# Reading a nanobody interface: a DUF4367 target

The target was a DUF4367 domain-containing protein from Clostridiaceae. Its binding site combined several strands with neighboring loops and offered both hydrophobic and charged side chains.

Target sequence: MKKNASILLLIALAFTLLACKKDIPEAAYMDFITQLEEMNFSVNAEVTDKDILQGERRWLTVNETEHITVYLYDSGSSMEKDASNIDEGGTGYHNGNDSVEISWVSYPHFYKTDNIIILYVGEDETMIHALEDILGDQFAGYQG

Starting nanobody (VHH): EVQLVESGGGLVQAGGSLRLSCVASGISSRLDHMAWYRQPPGNERDWVATIIGEIILYADSVKGRFTVSRDNAKNTLYLQMNSLEPEDTATYYCWDESHGIWGQGTLVTVSS

This is the structural model for those sequences.
């Protein structure tokens, strides 16, 4: 049984050394998961299909009940470019001349660091405070 | 084999409401990337709404009136349609983008 800190951490650690095989640096993503686990959150992570954002999407289930999406980019520049496509309220995404209006199942909270965007859609204050401790202020979404 | 079965269509007066269901069978997915389309009589199939993860996108013509929701325990996607107008008359189809599958459709008729 096992319970390692993260299912992907031990395997994916080699991955920073093999980034050219994946093209996407994973160090910031693994550090984020580690920080959640150090705060005593349990994390189960899955790779899943892209949504409207350009980054590669990971679906995290936290404490079996909350969900976090992480978008991974090949660089901080790519991340910042895609982050700039999101309106401050998190309700619009602008790709080129067209706008896409987004509705959410709950309240969106967007954070960014290094080459990743982190999205929490929900209202759990414990989760929001933990994310702010790890990542700093939201750059888009519901501000409370 | 994966199948999508829509239900809940029918005849309703303008201003009324209907809730459509799309039940997926033969898969264990969480219905991550699904959509609703509609085909008005004699016209092409038009996009209505999409759900990807926790993002929901609506066509302008239905925003504020239609709501998509999902119940993964029942493998069911819903479309709640409020403030229906005669222009909403169509056969409504569920689409599973991940598997490339349409449902059979359910007819909605809105009378004035």
């Amino acid at each position: 049984m096992k319970k390692n800190a993260s299912i992907l951490l031990l395997i994916a650690l080699a991955f920073t050394l093999l980034a050219c095989k994946k093209d996407i640096p994973e160090a910031a993503y693994m550090d984020f998961i580690t920080q959640l686990e150090e705060m005593n959150f349990s994390v189960n992570a899955e790779v899943t299909d892209k949504d409207i954002l350009q980054g590669e999407r990971r679906w995290l289930t936290v404490n079996e009940t909350e969900h976090i999406t992480v978008y991974l980019y090949d660089s901080g520049s790519s991340m910042e470019k895609d982050a700039s496509n999101i309106d401050e309220g998190g309700t619009g995404y602008h790709n080129g001349n067209d706008s896409v209006e987004i509705s959410w199942v709950s309240y969106p909270h967007f954070y960014k660091t290094d080459n990743i965007i982190i999205l929490y859609v929900g209202e759990d204050e414990t989760m929001i405070h933990a994310l702010e401790d790890i990542l700093g202020d939201q750059f888009a979404g519901y501000q409370g | 084999e994966v199948q999508l079965v829509e239900s809940g269509g029918g005849l309703v007066q303008a201003g009324g409401s209907l809730r459509l269901s799309c039940v997926a069978s033969g898969i264990s997915s969480r219905l991550d990337h699904m959509a609703w389309y509609r085909q008005p009589p004699g016209n092409e199939r038009d996009w209505v709404a999409t759900i990807i993860g926790e993002i929901i996108l609506y066509a302008d013509s239905v925003k504020g009136r239609f709501t998509v929701s999902r119940d993964n325990a029942k493998n069911t996607l819903y479309l709640q349609m409020n403030s229906l107008e005669p222009e909403d008359t169509a056969t409504y189809y569920c689409w599973d983008e991940s598997h490339g599958i349409w449902g059979q459709g359910t007819l909605v008729t809105v009378s004035s």

Structures and outcomes alike were computed: a prediction, not an assay, decided each call. Numbering is sequential along each chain and follows no antibody scheme.

Initially, the binder's CDR2 made backbone hydrogen bonds to target S103 and V105. In CDR1, R30 and D32 formed salt bridges with target E46 and R57, respectively, while framework K63 paired with target E101. Each mutant was compared with the best design so far, called the baseline.

## 1. Position 56

I to T at position 56, in CDR2, was evaluated for binding, and the predicted call was unfavorable. Threonine kept the backbone hydrogen bond with target S103 and added another, but lost packing against target V105. Binder L57 also lost target I102. The polar gain apparently did not repay the hydrophobic loss.

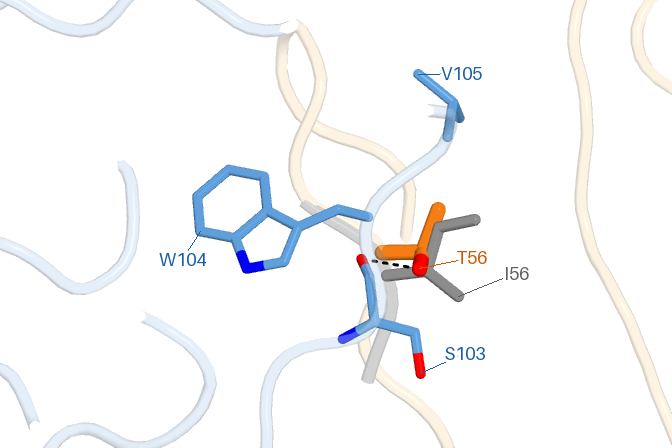
I to T at position 56, with the old side chain gray, the new one orange, and target S103, W104 and V105 blue. In every panel, a dashed line is a polar contact in that particular model; the discussion ignores those that don't recur across predictions.

## 2. Position 56

I to L at position 56 made for a better predicted binder and became the baseline. Leucine retained the contacts with target S103 and V105 and also reached W104. It branches farther from the backbone than isoleucine, which may have suited this surface.

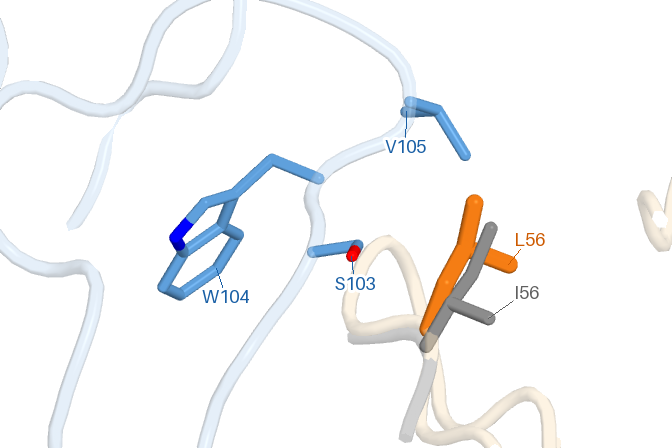
I to L at position 56, beside target S103, W104 and V105.

## 3. Position 57

Under L to G at position 57, in CDR2, predicted affinity moved sharply downward. Leucine had only grazed target I52, V100 and E101, yet the mutant could not be placed reliably. Those light contacts hardly explained the loss; glycine's flexibility may have unsettled CDR2.

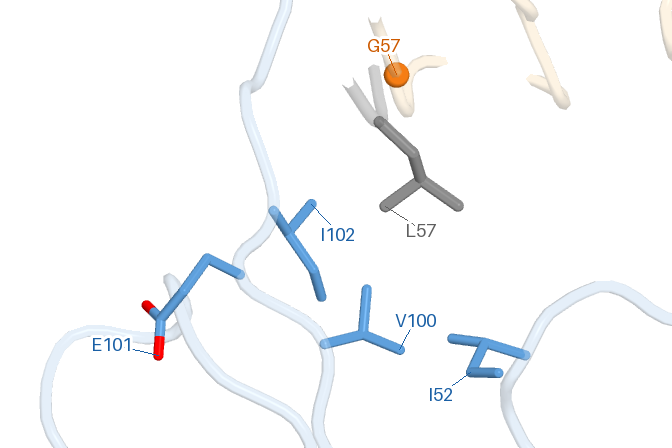
L to G at position 57, with target I52, V100, E101 and I102.

## 4. Position 56

The mutant with L to W at position 56 was expected to bind far less avidly than the baseline. Leucine had fitted against target S103, W104 and V105, whereas tryptophan yielded no trustworthy arrangement. Its large ring was plausibly too bulky beside the paired backbones.

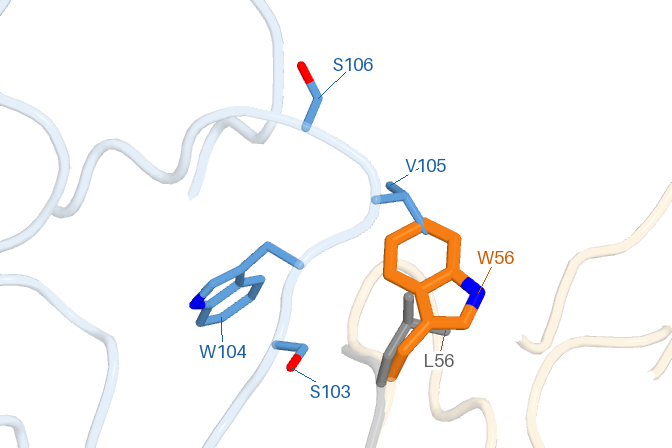
L to W at position 56, overlaid on the earlier pose beside target S103 to S106.

## 5. Positions 28 and 97

S to T at position 28 and E to K at position 97 together gave a predicted gain over the baseline, and both were kept. Position 28, in CDR1, had no stable target contact before or after. In CDR3, K97 lightly touched target D49, which glutamate had not, while binder D32 lost a hydrogen bond to target T48. A positive charge near aspartate probably helped, but neither mutation was tested alone.

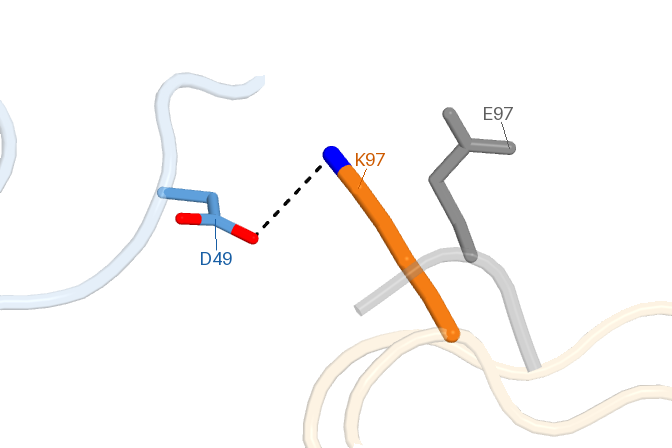
E to K at position 97, beside target D49.

## 6. Position 56

With L to I at position 56, predicted binding became neither appreciably stronger nor weaker, and leucine stayed. Isoleucine gave up target W104, while binder L57 and Y58 gained packing against target I102 and S103. These changes may have compensated, suggesting that leucine's earlier advantage depended on context.

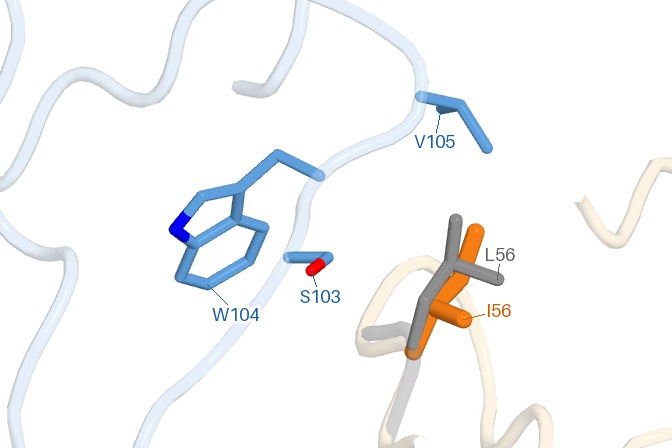
L to I at position 56, beside target S103, W104 and V105.

## 7. Position 56

For L to T at position 56, the computed call on binding was strongly unfavorable. Threonine again added a hydrogen bond to the backbone of target S103, and binder Y58 gained packing there, but contact with target W104 and V105 disappeared. Hydrophobic coverage again seemed worth more than an extra hydrogen bond.

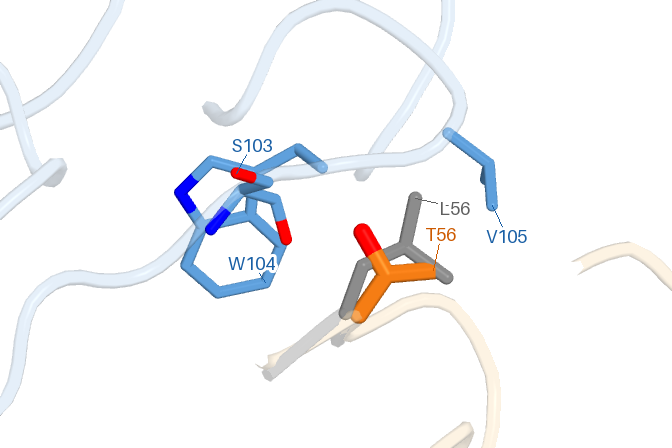
L to T at position 56, beside target S103, W104 and V105.

## 8. Positions 30 and 56

R to M at position 30, with L to S at position 56, made for a much worse predicted binder. Methionine still rested against target W59 but lost the E46 salt bridge. Serine kept target S103 but lost W104 and V105, and binder E54 lost its backbone bond to V105. New contacts with target T48 and I102 evidently did not compensate. The damage could not be divided between the mutations.

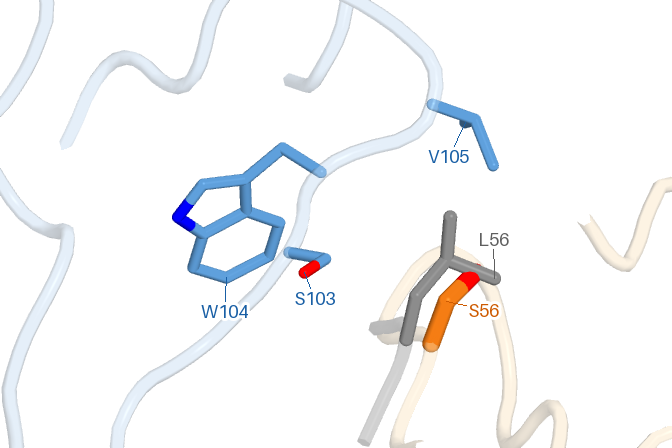
L to S at position 56, beside target S103, W104 and V105.

## 9. Positions 30 and 57

Under R to K at position 30 and L to V at position 57, modelled affinity fell steeply. Lysine touched target E46 without arginine's salt bridge or W59 packing, and valine lost leucine's light contacts. The binder shifted, with its D32 and H33 finding new partners. Preserving charge and hydrophobicity was thus insufficient, although either mutation could have been responsible.

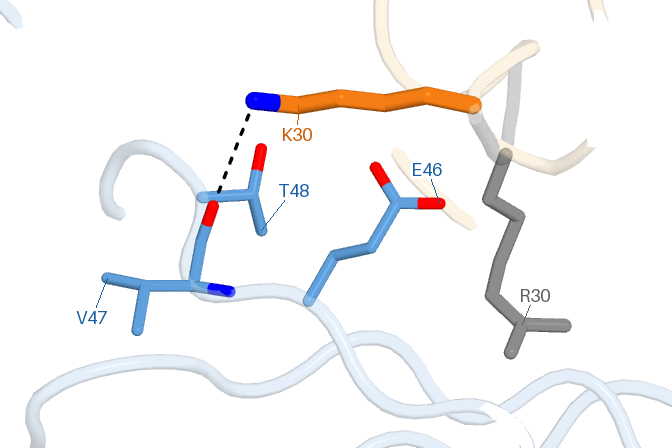
R to K at position 30, with the old binder overlaid on the new pose near target E46, V47 and T48.

## 10. Position 56

The mutant with L to F at position 56 was expected to bind much less avidly than the baseline. Phenylalanine kept target S103 and V105 but lost W104. Although neighboring residues gained packing, binder E54 lost both its backbone bond and its packing with target V105. The rigid ring may have disturbed the backbone pairing.

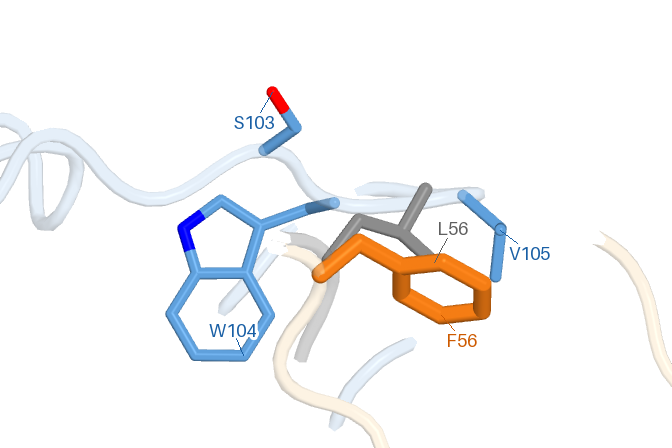
L to F at position 56, beside target S103, W104 and V105.

## 11. Position 97

For K to I at position 97, the predicted result was a large loss of binding relative to the baseline. Lysine's light touch on target D49 vanished, and isoleucine found no lasting partner, though binder I55 gained target I102. Charges attract beyond direct contact, which may explain why such a modest contact mattered.

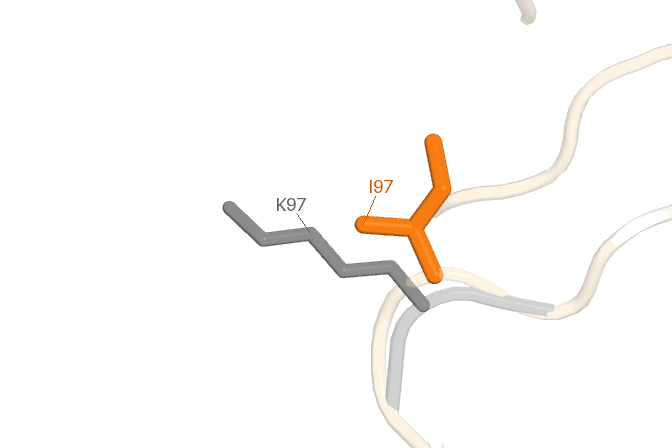
K to I at position 97, with the old binder overlaid on the new pose and no target residue near enough to draw.

## 12. Position 32

The predicted effect of D to I at position 32 was much weaker binding. This CDR1 residue exchanged its salt bridge with target R57 for packing against W59, and the binder shifted. The charge pair had probably helped set its orientation.

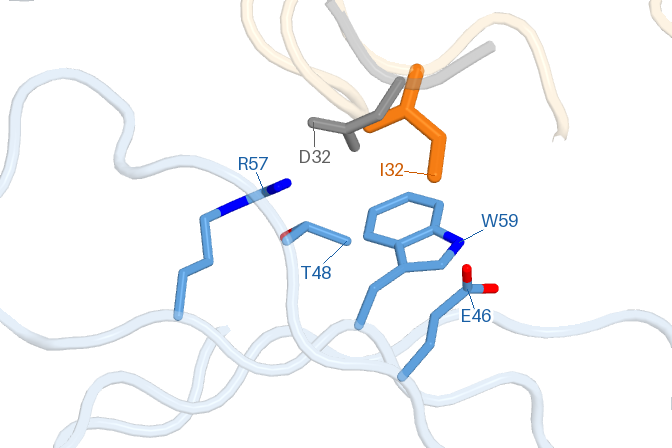
D to I at position 32, with the old binder overlaid on the new pose near target E46, T48, R57 and W59.

## 13. Position 55

I to M at position 55, in CDR2, received a favorable binding prediction and joined the baseline. Methionine preserved packing against target D51, I52 and W104 and added I102, which binder L57 now also engaged. Its longer, flexible chain probably fitted this largely hydrophobic patch better. In the new baseline, binder K97 formed a salt bridge with target D49.

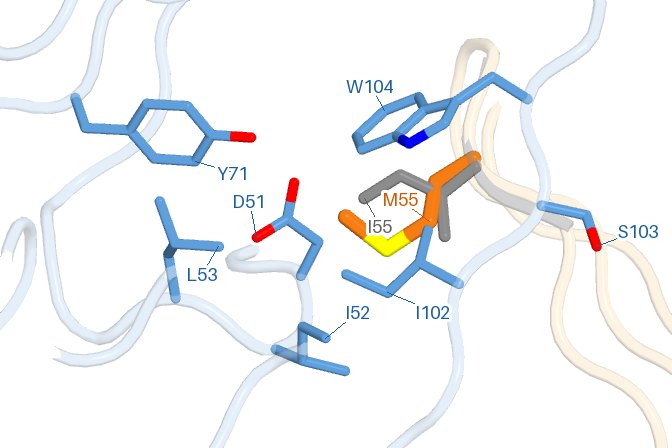
I to M at position 55, among target residues including D51, I52, I102 and W104.

## 14. Position 52

I to T at position 52 of the binder made for worse predicted binding. Both side chains lay against target D51 from CDR2, but the mutant lost the bridge between binder K97 and target D49. The local contact did not explain the result, so the cost may have been indirect.

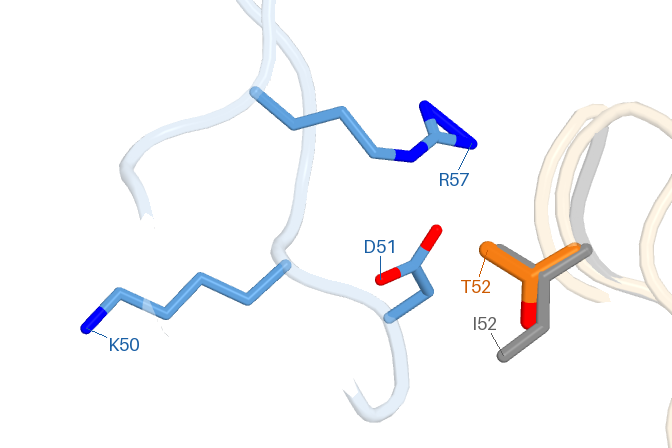
I to T at binder position 52, beside target K50, D51 and R57.

## 15. Positions 58 and 97

Under Y to F at position 58 and K to M at position 97, computed affinity moved downward. In CDR2, phenylalanine packed against target S103, which tyrosine had only brushed. Methionine lost the salt bridge to target D49, although binder H33 gained contact there. Charge removal was a plausible cause, consistent with mutant 11, but was not isolated here.

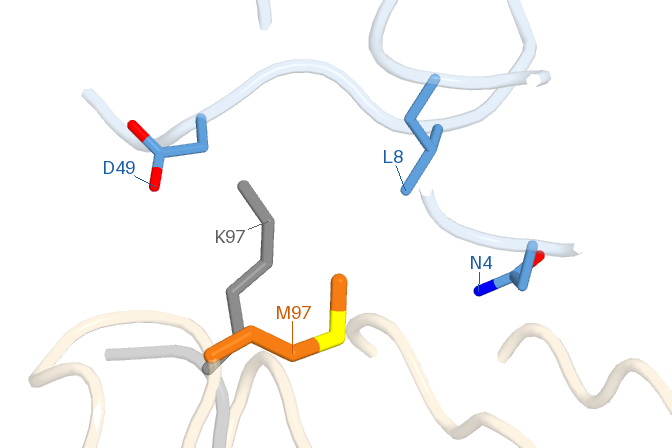
K to M at position 97, with target N4, L8 and D49.

## 16. Position 56

The mutant with L to Y at position 56 was expected to bind less avidly than the baseline. Like phenylalanine, tyrosine lost target W104, and binder E54 lost its hold on target V105. The bridge from binder K97 to target D49 also disappeared. Aromatic rings consistently seemed to fit poorly here.

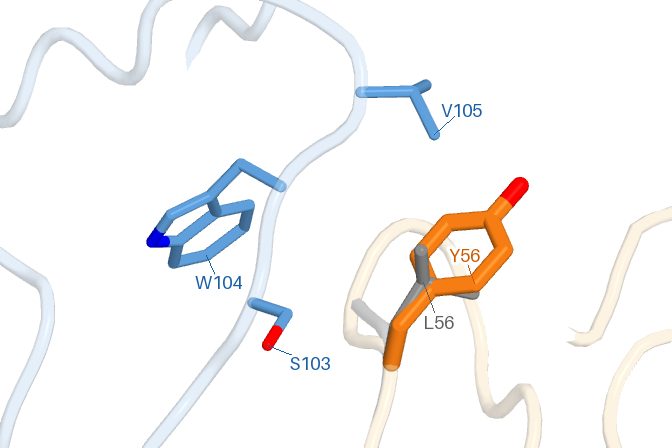
L to Y at position 56, beside target S103, W104 and V105.

## 17. Position 58

For Y to L at position 58, the predicted result was a loss of binding relative to the baseline. Both residues merely grazed target S103, leaving no clear local explanation. Binder K97 again lost its bridge to target D49, suggesting an indirect effect.

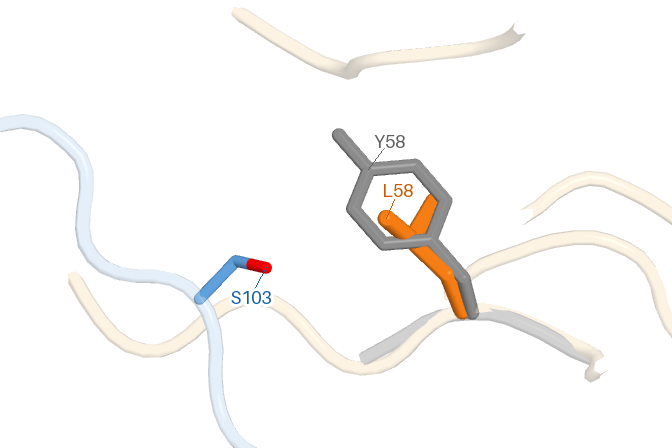
Y to L at position 58, beside target S103.

## What the target wanted

The best design was mutant 13, predicted to bind far better than the start, with a confidently modelled interface. It carried S to T at position 28, I to M at position 55, I to L at position 56 and E to K at position 97.

Final sequence: EVQLVESGGGLVQAGGSLRLSCVASGITSRLDHMAWYRQPPGNERDWVATIIGEMLLYADSVKGRFTVSRDNAKNTLYLQMNSLEPEDTATYYCWDKSHGIWGQGTLVTVSS

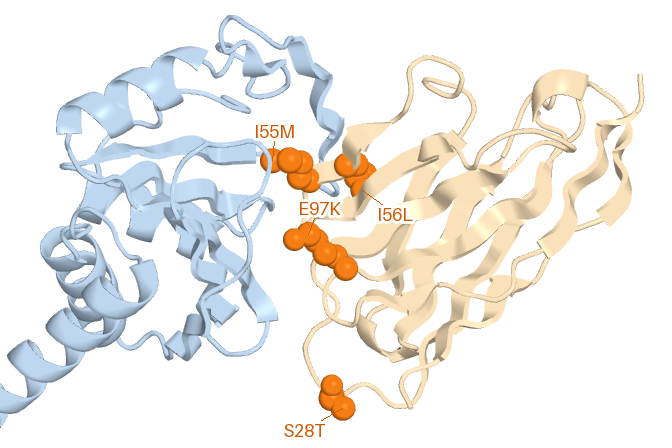
The final complex, with the target pale blue, the binder pale orange and the mutated side chains as orange spheres.

The predictions favored a CDR2 whose E54 and L56 paired backbones with target V105 and S103. Around that pairing they favored aliphatic side chains: flexible methionine at 55 against target I102 and W104, leucine at 56 (with isoleucine comparable in one setting), and leucine at 57. Binder I52 and Y58 were best retained.

They also favored complementary charges, with binder R30, D32 and K97 facing target E46, R57 and D49. Binder K63 paired with target E101 but was never varied, and R30 was changed only alongside other mutations.

The choices to avoid, by these predictions, were small polar or aromatic residues at binder position 56, glycine at 57, and hydrophobic replacements for the charges at 32 and 97.